# Fitting a helical minibinder to an Alba-like domain

A tryptophan on one of the target's strands is the landmark of this site, which stretches across the sheet and onto helices bearing both hydrophobic and charged side chains. The target is a DNA/RNA-binding protein Alba-like domain-containing protein from Zygosaccharomyces, possibly just one domain of it.

Target sequence: MSTVEYRNNETGLQLSNYSECLKFIQEHVVPDMLTGSIPNHEMSYRKVTKNDSIRRMIDRLQSESTPTICVFSYGPHIQKMLSILEIYTKTMYKENKSVKLHQWNKLNWFVNKVESCNELIHTRRRVPILVVIIERDDDQQTSKVQLESKGFTRQS

Starting minibinder, 86 residues: NRIEKFLSKFEEVLERAASDEKAVKILIILHRHFILYLAILARSGEDEDEIVEQFPEGDRDHVEDLLEYFPGSDSGAAESLEKELQ

Here is the predicted structure of the unmutated complex.
Amino acid sequence: MSTVEYRNNETGLQLSNYSECLKFIQEHVVPDMLTGSIPNHEMSYRKVTKNDSIRRMIDRLQSESTPTICVFSYGPHIQKMLSILEIYTKTMYKENKSVKLHQWNKLNWFVNKVESCNELIHTRRRVPILVVIIERDDDQQTSKVQLESKGFTRQS
Amino acid sequence: NRIEKFLSKFEEVLERAASDEKAVKILIILHRHFILYLAILARSGEDEDEIVEQFPEGDRDHVEDLLEYFPGSDSGAAESLEKELQ
Repeated sequence: MSTVEYRNNETGLQLSNYSECLKFIQEHVVPDMLTGSIPNHEMSYRKVTKNDSIRRMIDRLQSESTPTICVFSYGPHIQKMLSILEIYTKTMYKENKSVKLHQWNKLNWFVNKVESCNELIHTRRRVPILVVIIERDDDQQTSKVQLESKGFTRQS
Repeated sequence: NRIEKFLSKFEEVLERAASDEKAVKILIILHRHFILYLAILARSGEDEDEIVEQFPEGDRDHVEDLLEYFPGSDSGAAESLEKELQ
């Protein structure tokens, strides 16, 4: 039997339920990590699962009109997310060499508690959550200071 | 074998990264090496199905999706990635 926790509180989530986990991340984890740094109307949100099409996701990212995009995933879905981000940024630069994209990364995690019917096995495992902020604005000094103060690390 | 070694290393770094902000950069670098290795396999003339079969079953859909951006792809993203990873 396993239970999923976030900030020491039971969530009622099942890790295999991608939709519910990603909804929780968007509604609770991302706001905790940003705490008012970027107004909601300036940010778009993109959930990623390992089942998403790279081509379709690139099209969605390119069509976003907001200056900031928040892309996030957890656990086994993170590798697909990294593929999408790498291809997206390279595609954008290939199409327009003057585009300035800034990528900010931060990890968070779920805690998965696994209990056996035998008390000899009781484990707590961190399941990573990756949150990436892409800023498509050139020279937003205030956003850079706010994101760094929130513990985000600039990729480029 | 190399594939299993990479996947194991990626998972290890990902678990450790929860306590180290700089581990995200390492994770992205590892992932770029994975993409480069896949691009090298694709350019070697290997059949796509043979390339995909080298990966664990759970990763095959991701690999197939990536191969769309390498040999026979005209997106330019693969070409740009190859140049940056050299």

Nothing here is measured: the structures and outcomes alike come from computational prediction. All edits are in the binder, and residue names such as W109 belong to the target unless marked otherwise.

## The helical face and neighboring strands

Changing Y to F at position 69 improves predicted binding over the start. This ring on binder helix 4 gives up a hydrogen bond to the R55 backbone, but keeps I54 and I87 and now rests against R55. Nonpolar packing appears to matter more here than the hydroxyl. This variant becomes the running best.

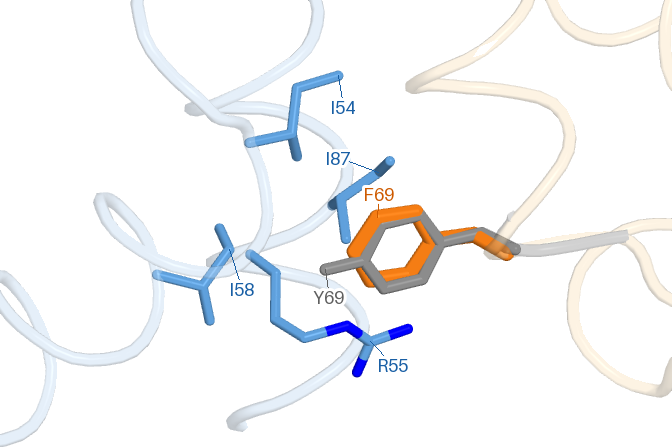
Y to F at position 69 near I54, R55 and I87, with the old side chain gray, the new one orange and target residues blue. Throughout, dashed lines are the polar contacts of just the one model drawn; a bond that most other predictions lack is treated as absent in the text.

With V to Y at position 24 and L to W at position 27, the binder is predicted to hold far more loosely. On helix 2, the tyrosine loses N105 while the tryptophan reaches I78 and L82, and binder F10, L14 and I28 each lose a contact. The large rings may disturb how the helices sit, and neither is kept.

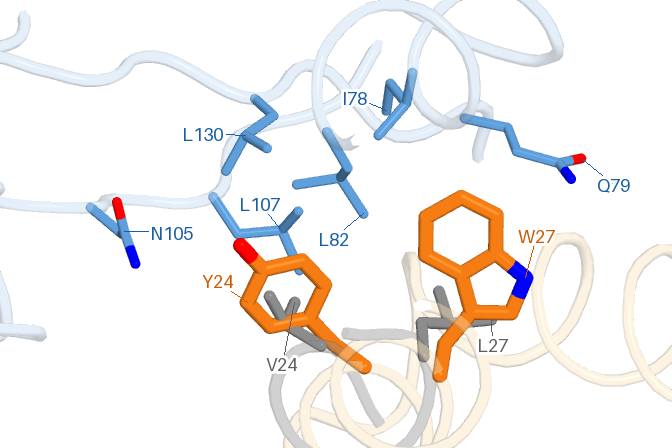
V to Y at position 24 and L to W at position 27 near L82, N105 and L107, with the old binder laid onto the new pose.

Predicted affinity after L to H at position 7, D to K at 59, L to K at 66 and E to D at 84 turns out far lower. No reliable pose emerges, so the new contacts are unknown. One plausible cost is putting a charge where binder L66 lies against I54 and S83. The running best stands.

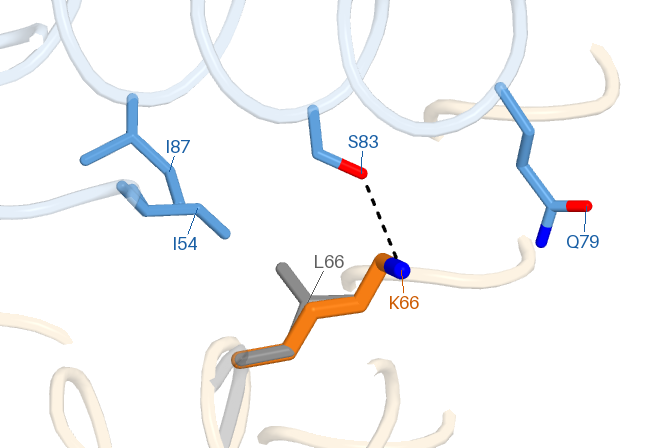
L to K at position 66, with I54, S83 and I87.

Combining L to T at position 14, S to E at 19, H to I at 31 and H to Y at 62 does essentially nothing to predicted binding. Position 31 loses its hydrogen bonds to S83 and position 14 most of its packing, but the tyrosine still bonds to S83, and binder I28 gains L82 and E86. These changes may cancel out. None carries forward.

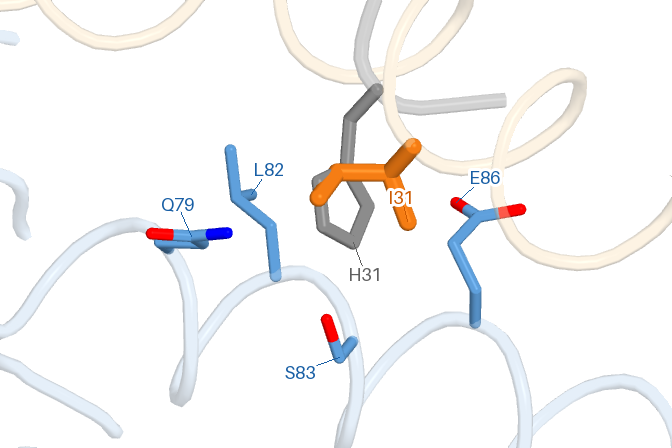
H to I at position 31, with Q79, L82 and S83.

With L to F at position 85, the binder is expected to bind about as before. Neither side chain at this end of helix 5 touches the target consistently, and leucine stays.

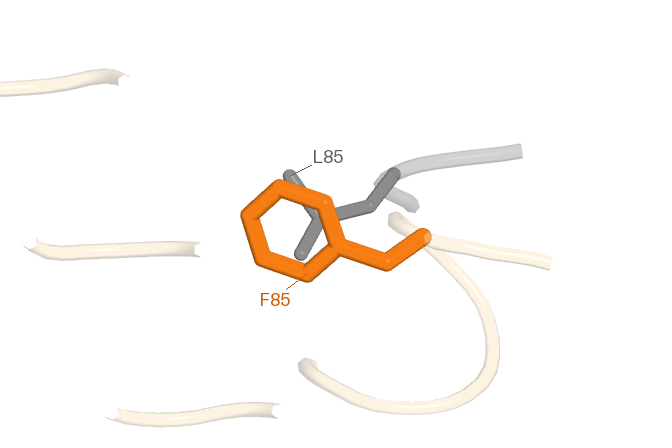
L to F at position 85, with no target residue close enough to draw.

## Around Q79 and L107

Modelled affinity following F to L at position 10 and V to A at position 24 turns out lower. Where the phenylalanine covers Q79 and L82, leucine only grazes Q79. Alanine keeps L107 but loses N105 and L130. Both edits remove hydrophobic surface, so either could be responsible, and both are dropped.

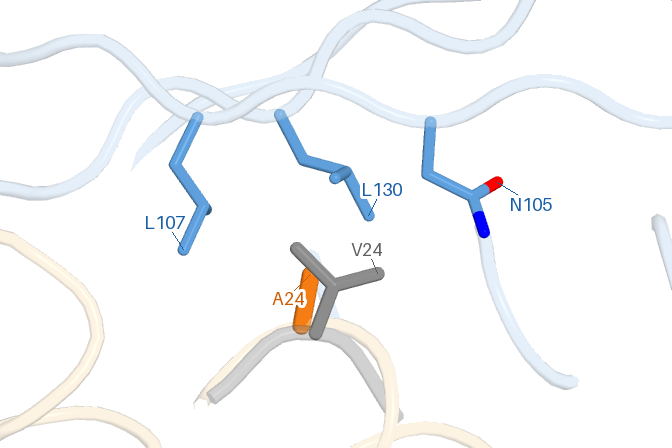
V to A at position 24, with N105, L107 and L130.

Pairing L to Q at position 7 with V to L at position 24 improves predicted binding. The glutamine turns a glancing contact with Q79 into a hydrogen bond. The leucine meets N105, L107 and L130 just as valine does, perhaps filling the space better. Their effects cannot be separated, and both enter the running best.

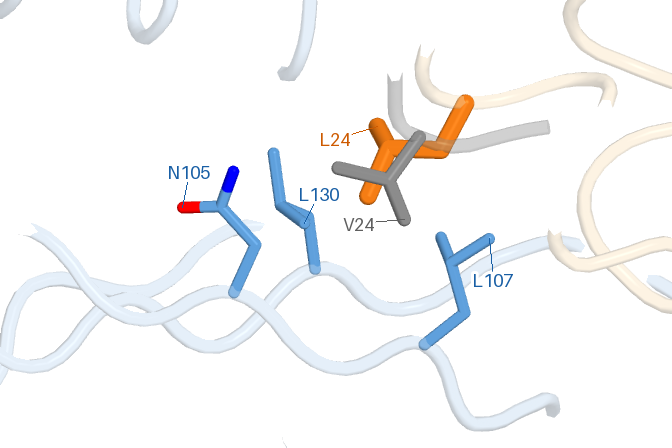
V to L at position 24, with N105, L107 and L130.

## Around S83, I54 and R55

With H to Y at position 31 and L to F at position 66, the binder is predicted to bind far more loosely and cannot be placed with confidence. Both original residues touch S83, the histidine through hydrogen bonds to its side chain and backbone. Two larger rings may overcrowd that spot. The running best is unchanged.

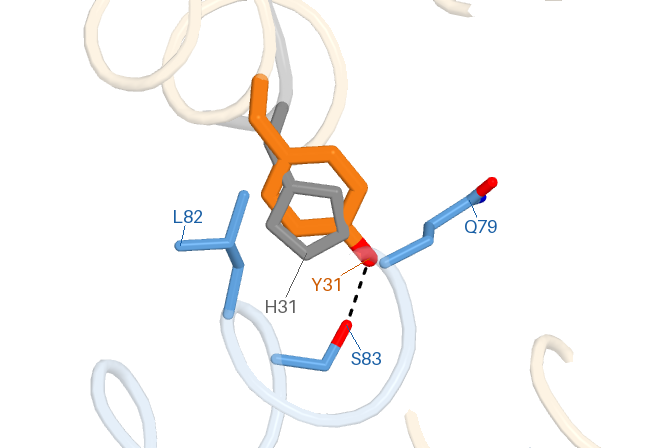
H to Y at position 31, with Q79, L82 and S83.

Computed affinity after L to Q at position 27 and E to G at position 68 comes out far lower. Glutamine gives up the hydrophobic contact with L82. Glycine, which also tends to destabilize helices, leaves only a backbone hydrogen bond in place of a salt bridge to R55. Either loss could matter, and the pair is discarded.

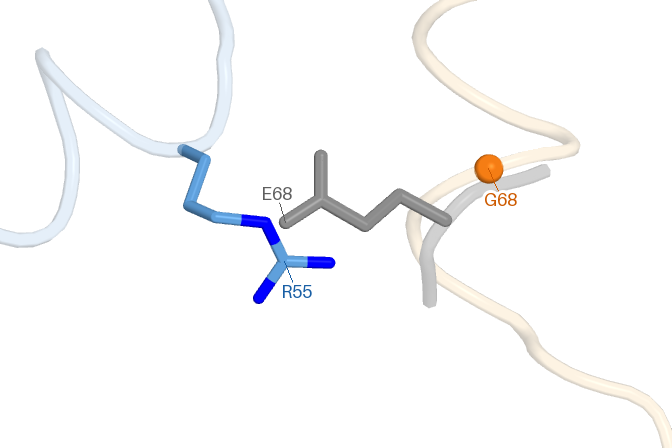
E to G at position 68, beside R55.

Changing F to Y at position 10 and D to L at position 65 sharply reduces predicted binding. Tyrosine bonds to the Q79 backbone but leaves L82. Leucine lies against I54 and R55, yet cannot reproduce the aspartate's salt bridge to K80 or its hydrogen bond to the I54 backbone. The new contacts seem poor compensation, and neither edit stays.

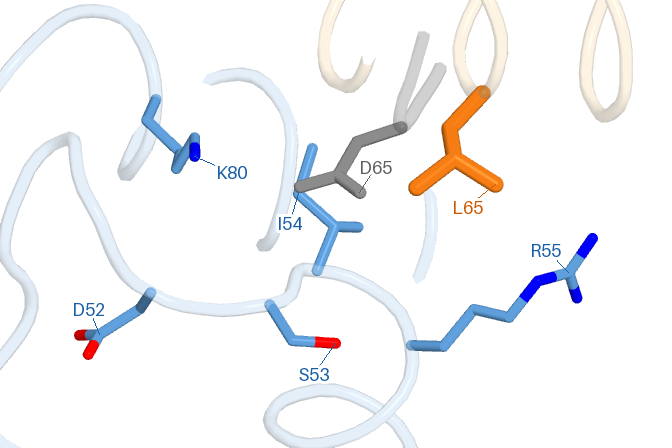
D to L at position 65, with I54, R55 and K80.

## The flanks at W109 and K90

With R to Q at position 16, A to L at 18, A to E at 77 and L to F at 81, the binder is predicted to bind more tightly. On helix 1, the leucine adds L107 and W109 to its contacts with R126 and P128. It loses a backbone hydrogen bond to R126, but binder E15 and S19 gain a salt bridge and a hydrogen bond to that arginine.

On helix 5, the phenylalanine reaches I87 as well as K90. Positions 16 and 77 make little or no contact, so the added packing is the likelier cause, though no edit is isolated. All four join the running best.

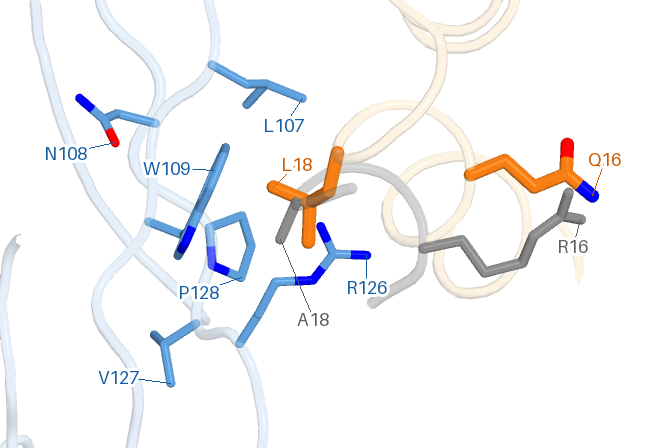
A to L at position 18 and R to Q at position 16, with L107, W109, R126 and P128.

Predicted affinity following S to Q at position 73 is essentially unchanged. This loop position has no lasting contact with the target in either form, so serine remains.

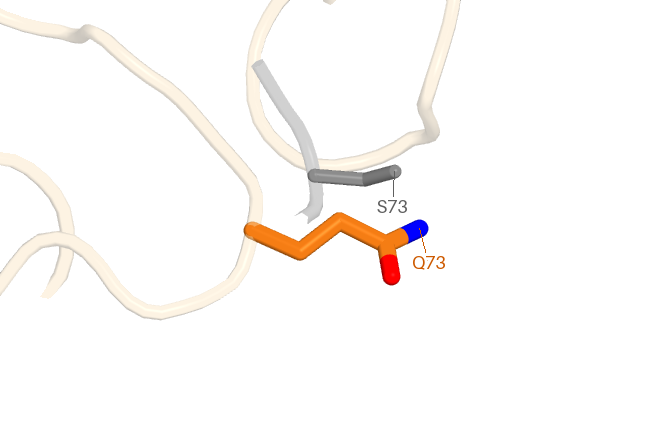
S to Q at position 73, with no target residue near enough to show.

## Across the sheet and central helix

Together, L to I at position 24, F to W at 34, I to H at 35 and E to N at 84 reduce predicted binding. Isoleucine loses L130, asparagine only brushes K90, and the tryptophan remains marginal. Histidine adds a hydrogen bond to S83, but binder Q7, L14 and E15 lose contacts, suggesting a poorer seat for helix 1. The variant is set aside.

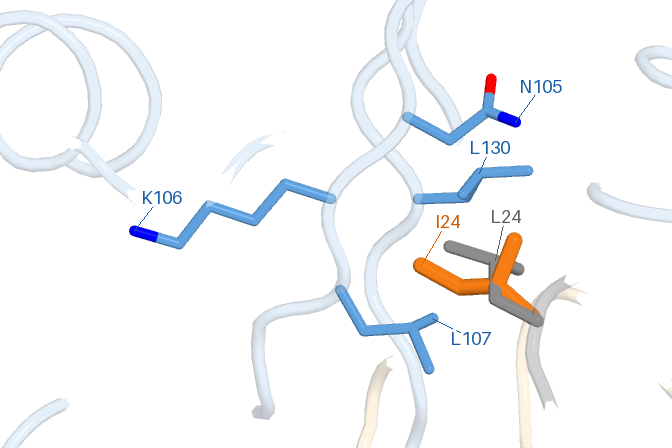
L to I at position 24, with N105, K106, L107 and L130.

With S to P at position 19, R to K at 32, F to I at 69 and E to D at 77, the binder is expected to hold more loosely. Proline touches W109 but loses the hydrogen bond to R126, and the salt bridges to E86 and R126 disappear. Isoleucine keeps the same partners as the ring. The aspartate's new salt bridge to K94 apparently cannot offset the losses, and the running best stands.

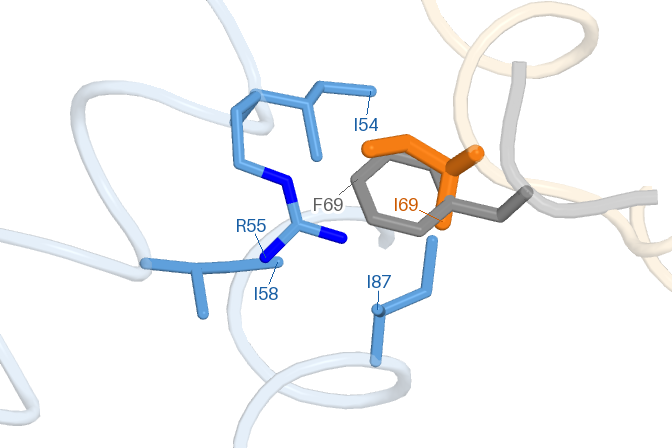
F to I at position 69, with I54, R55 and I87.

Modelled affinity after F to K at position 10 turns out lower. Lysine hydrogen bonds to Q79 but gives up the ring's packing on Q79 and L82, and binder E68 loses its salt bridge to R55. This single edit suggests that a polar bond cannot replace hydrophobic cover here. Phenylalanine stays.

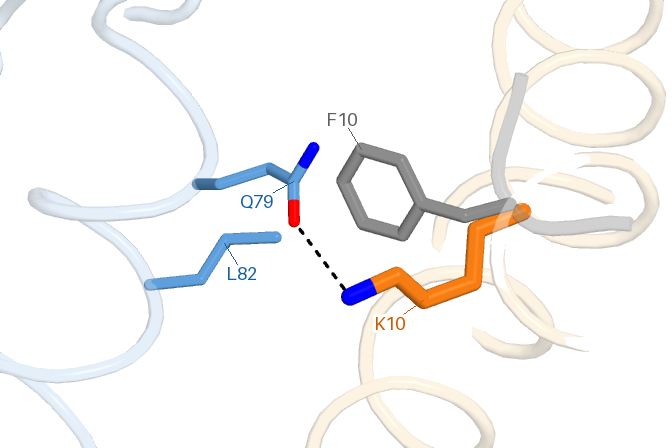
F to K at position 10, with Q79 and L82.

Combining Q to E at position 7, K to I at 25, I to V at 28 and L to Y at 66 greatly reduces predicted binding. Glutamate loses the hydrogen bond to Q79, while isoleucine meets T153 and valine keeps Q155. Tyrosine bonds to S83, but neighboring binder residues H62 and D65 lose packing, which hints at crowding along helix 4. None of these edits is kept.

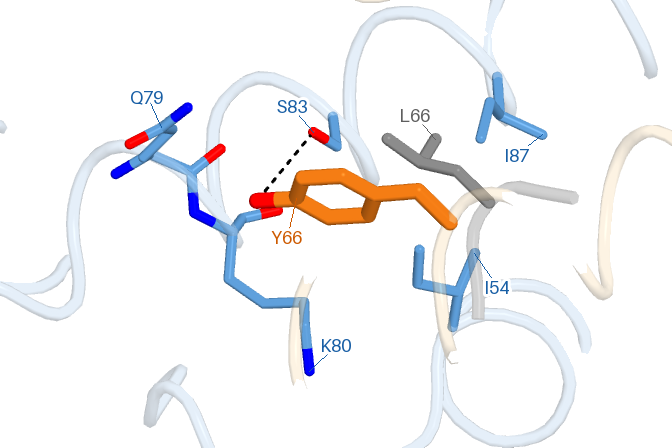
L to Y at position 66, with I54, K80 and S83.

## What this target wants

The best design overall carries Q7, Q16, L18, L24, F69, E77 and F81 as its new binder residues. It is predicted to bind far better than the start, with a confidently modelled interface.

Final sequence: NRIEKFQSKFEEVLEQALSDEKALKILIILHRHFILYLAILARSGEDEDEIVEQFPEGDRDHVEDLLEFFPGSDSGEAESFEKELQ

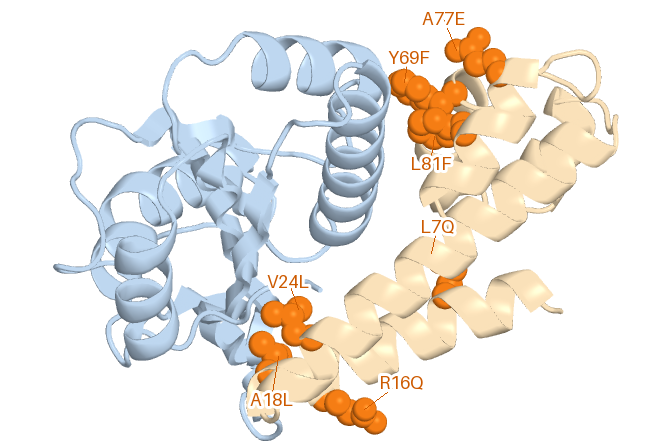
The final complex, with the target pale blue, the binder pale orange and side chains that differ from the start as orange spheres.

The predictions favor hydrophobic cover on three patches. Leucines at binder positions 14, 18 and 24 lie on the strands around L107. Phenylalanine at 10 and leucine at 27 cover L82. Leucine at 66 and phenylalanines at 69 and 81 share the surface around I54 and I87.

They also favor matched polar partners: glutamine at 7 for Q79, histidines at 31 and 62 for S83 (though one variant replaces both at no clear cost), glutamate at 15 and serine at 19 for R126, arginine at 32 for E86, and acidic residues at 65 and 68 for K80 and R55.

They disfavor variants with rings or a charge at 66, paired bulky aromatics at 24 and 27, or edits that uncover L82 at position 27 or remove those salt bridges. Changes at 73 and 85 make little difference. Most of these preferences come from combined edits, so the firmest are phenylalanine over tyrosine at 69 and over lysine at 10.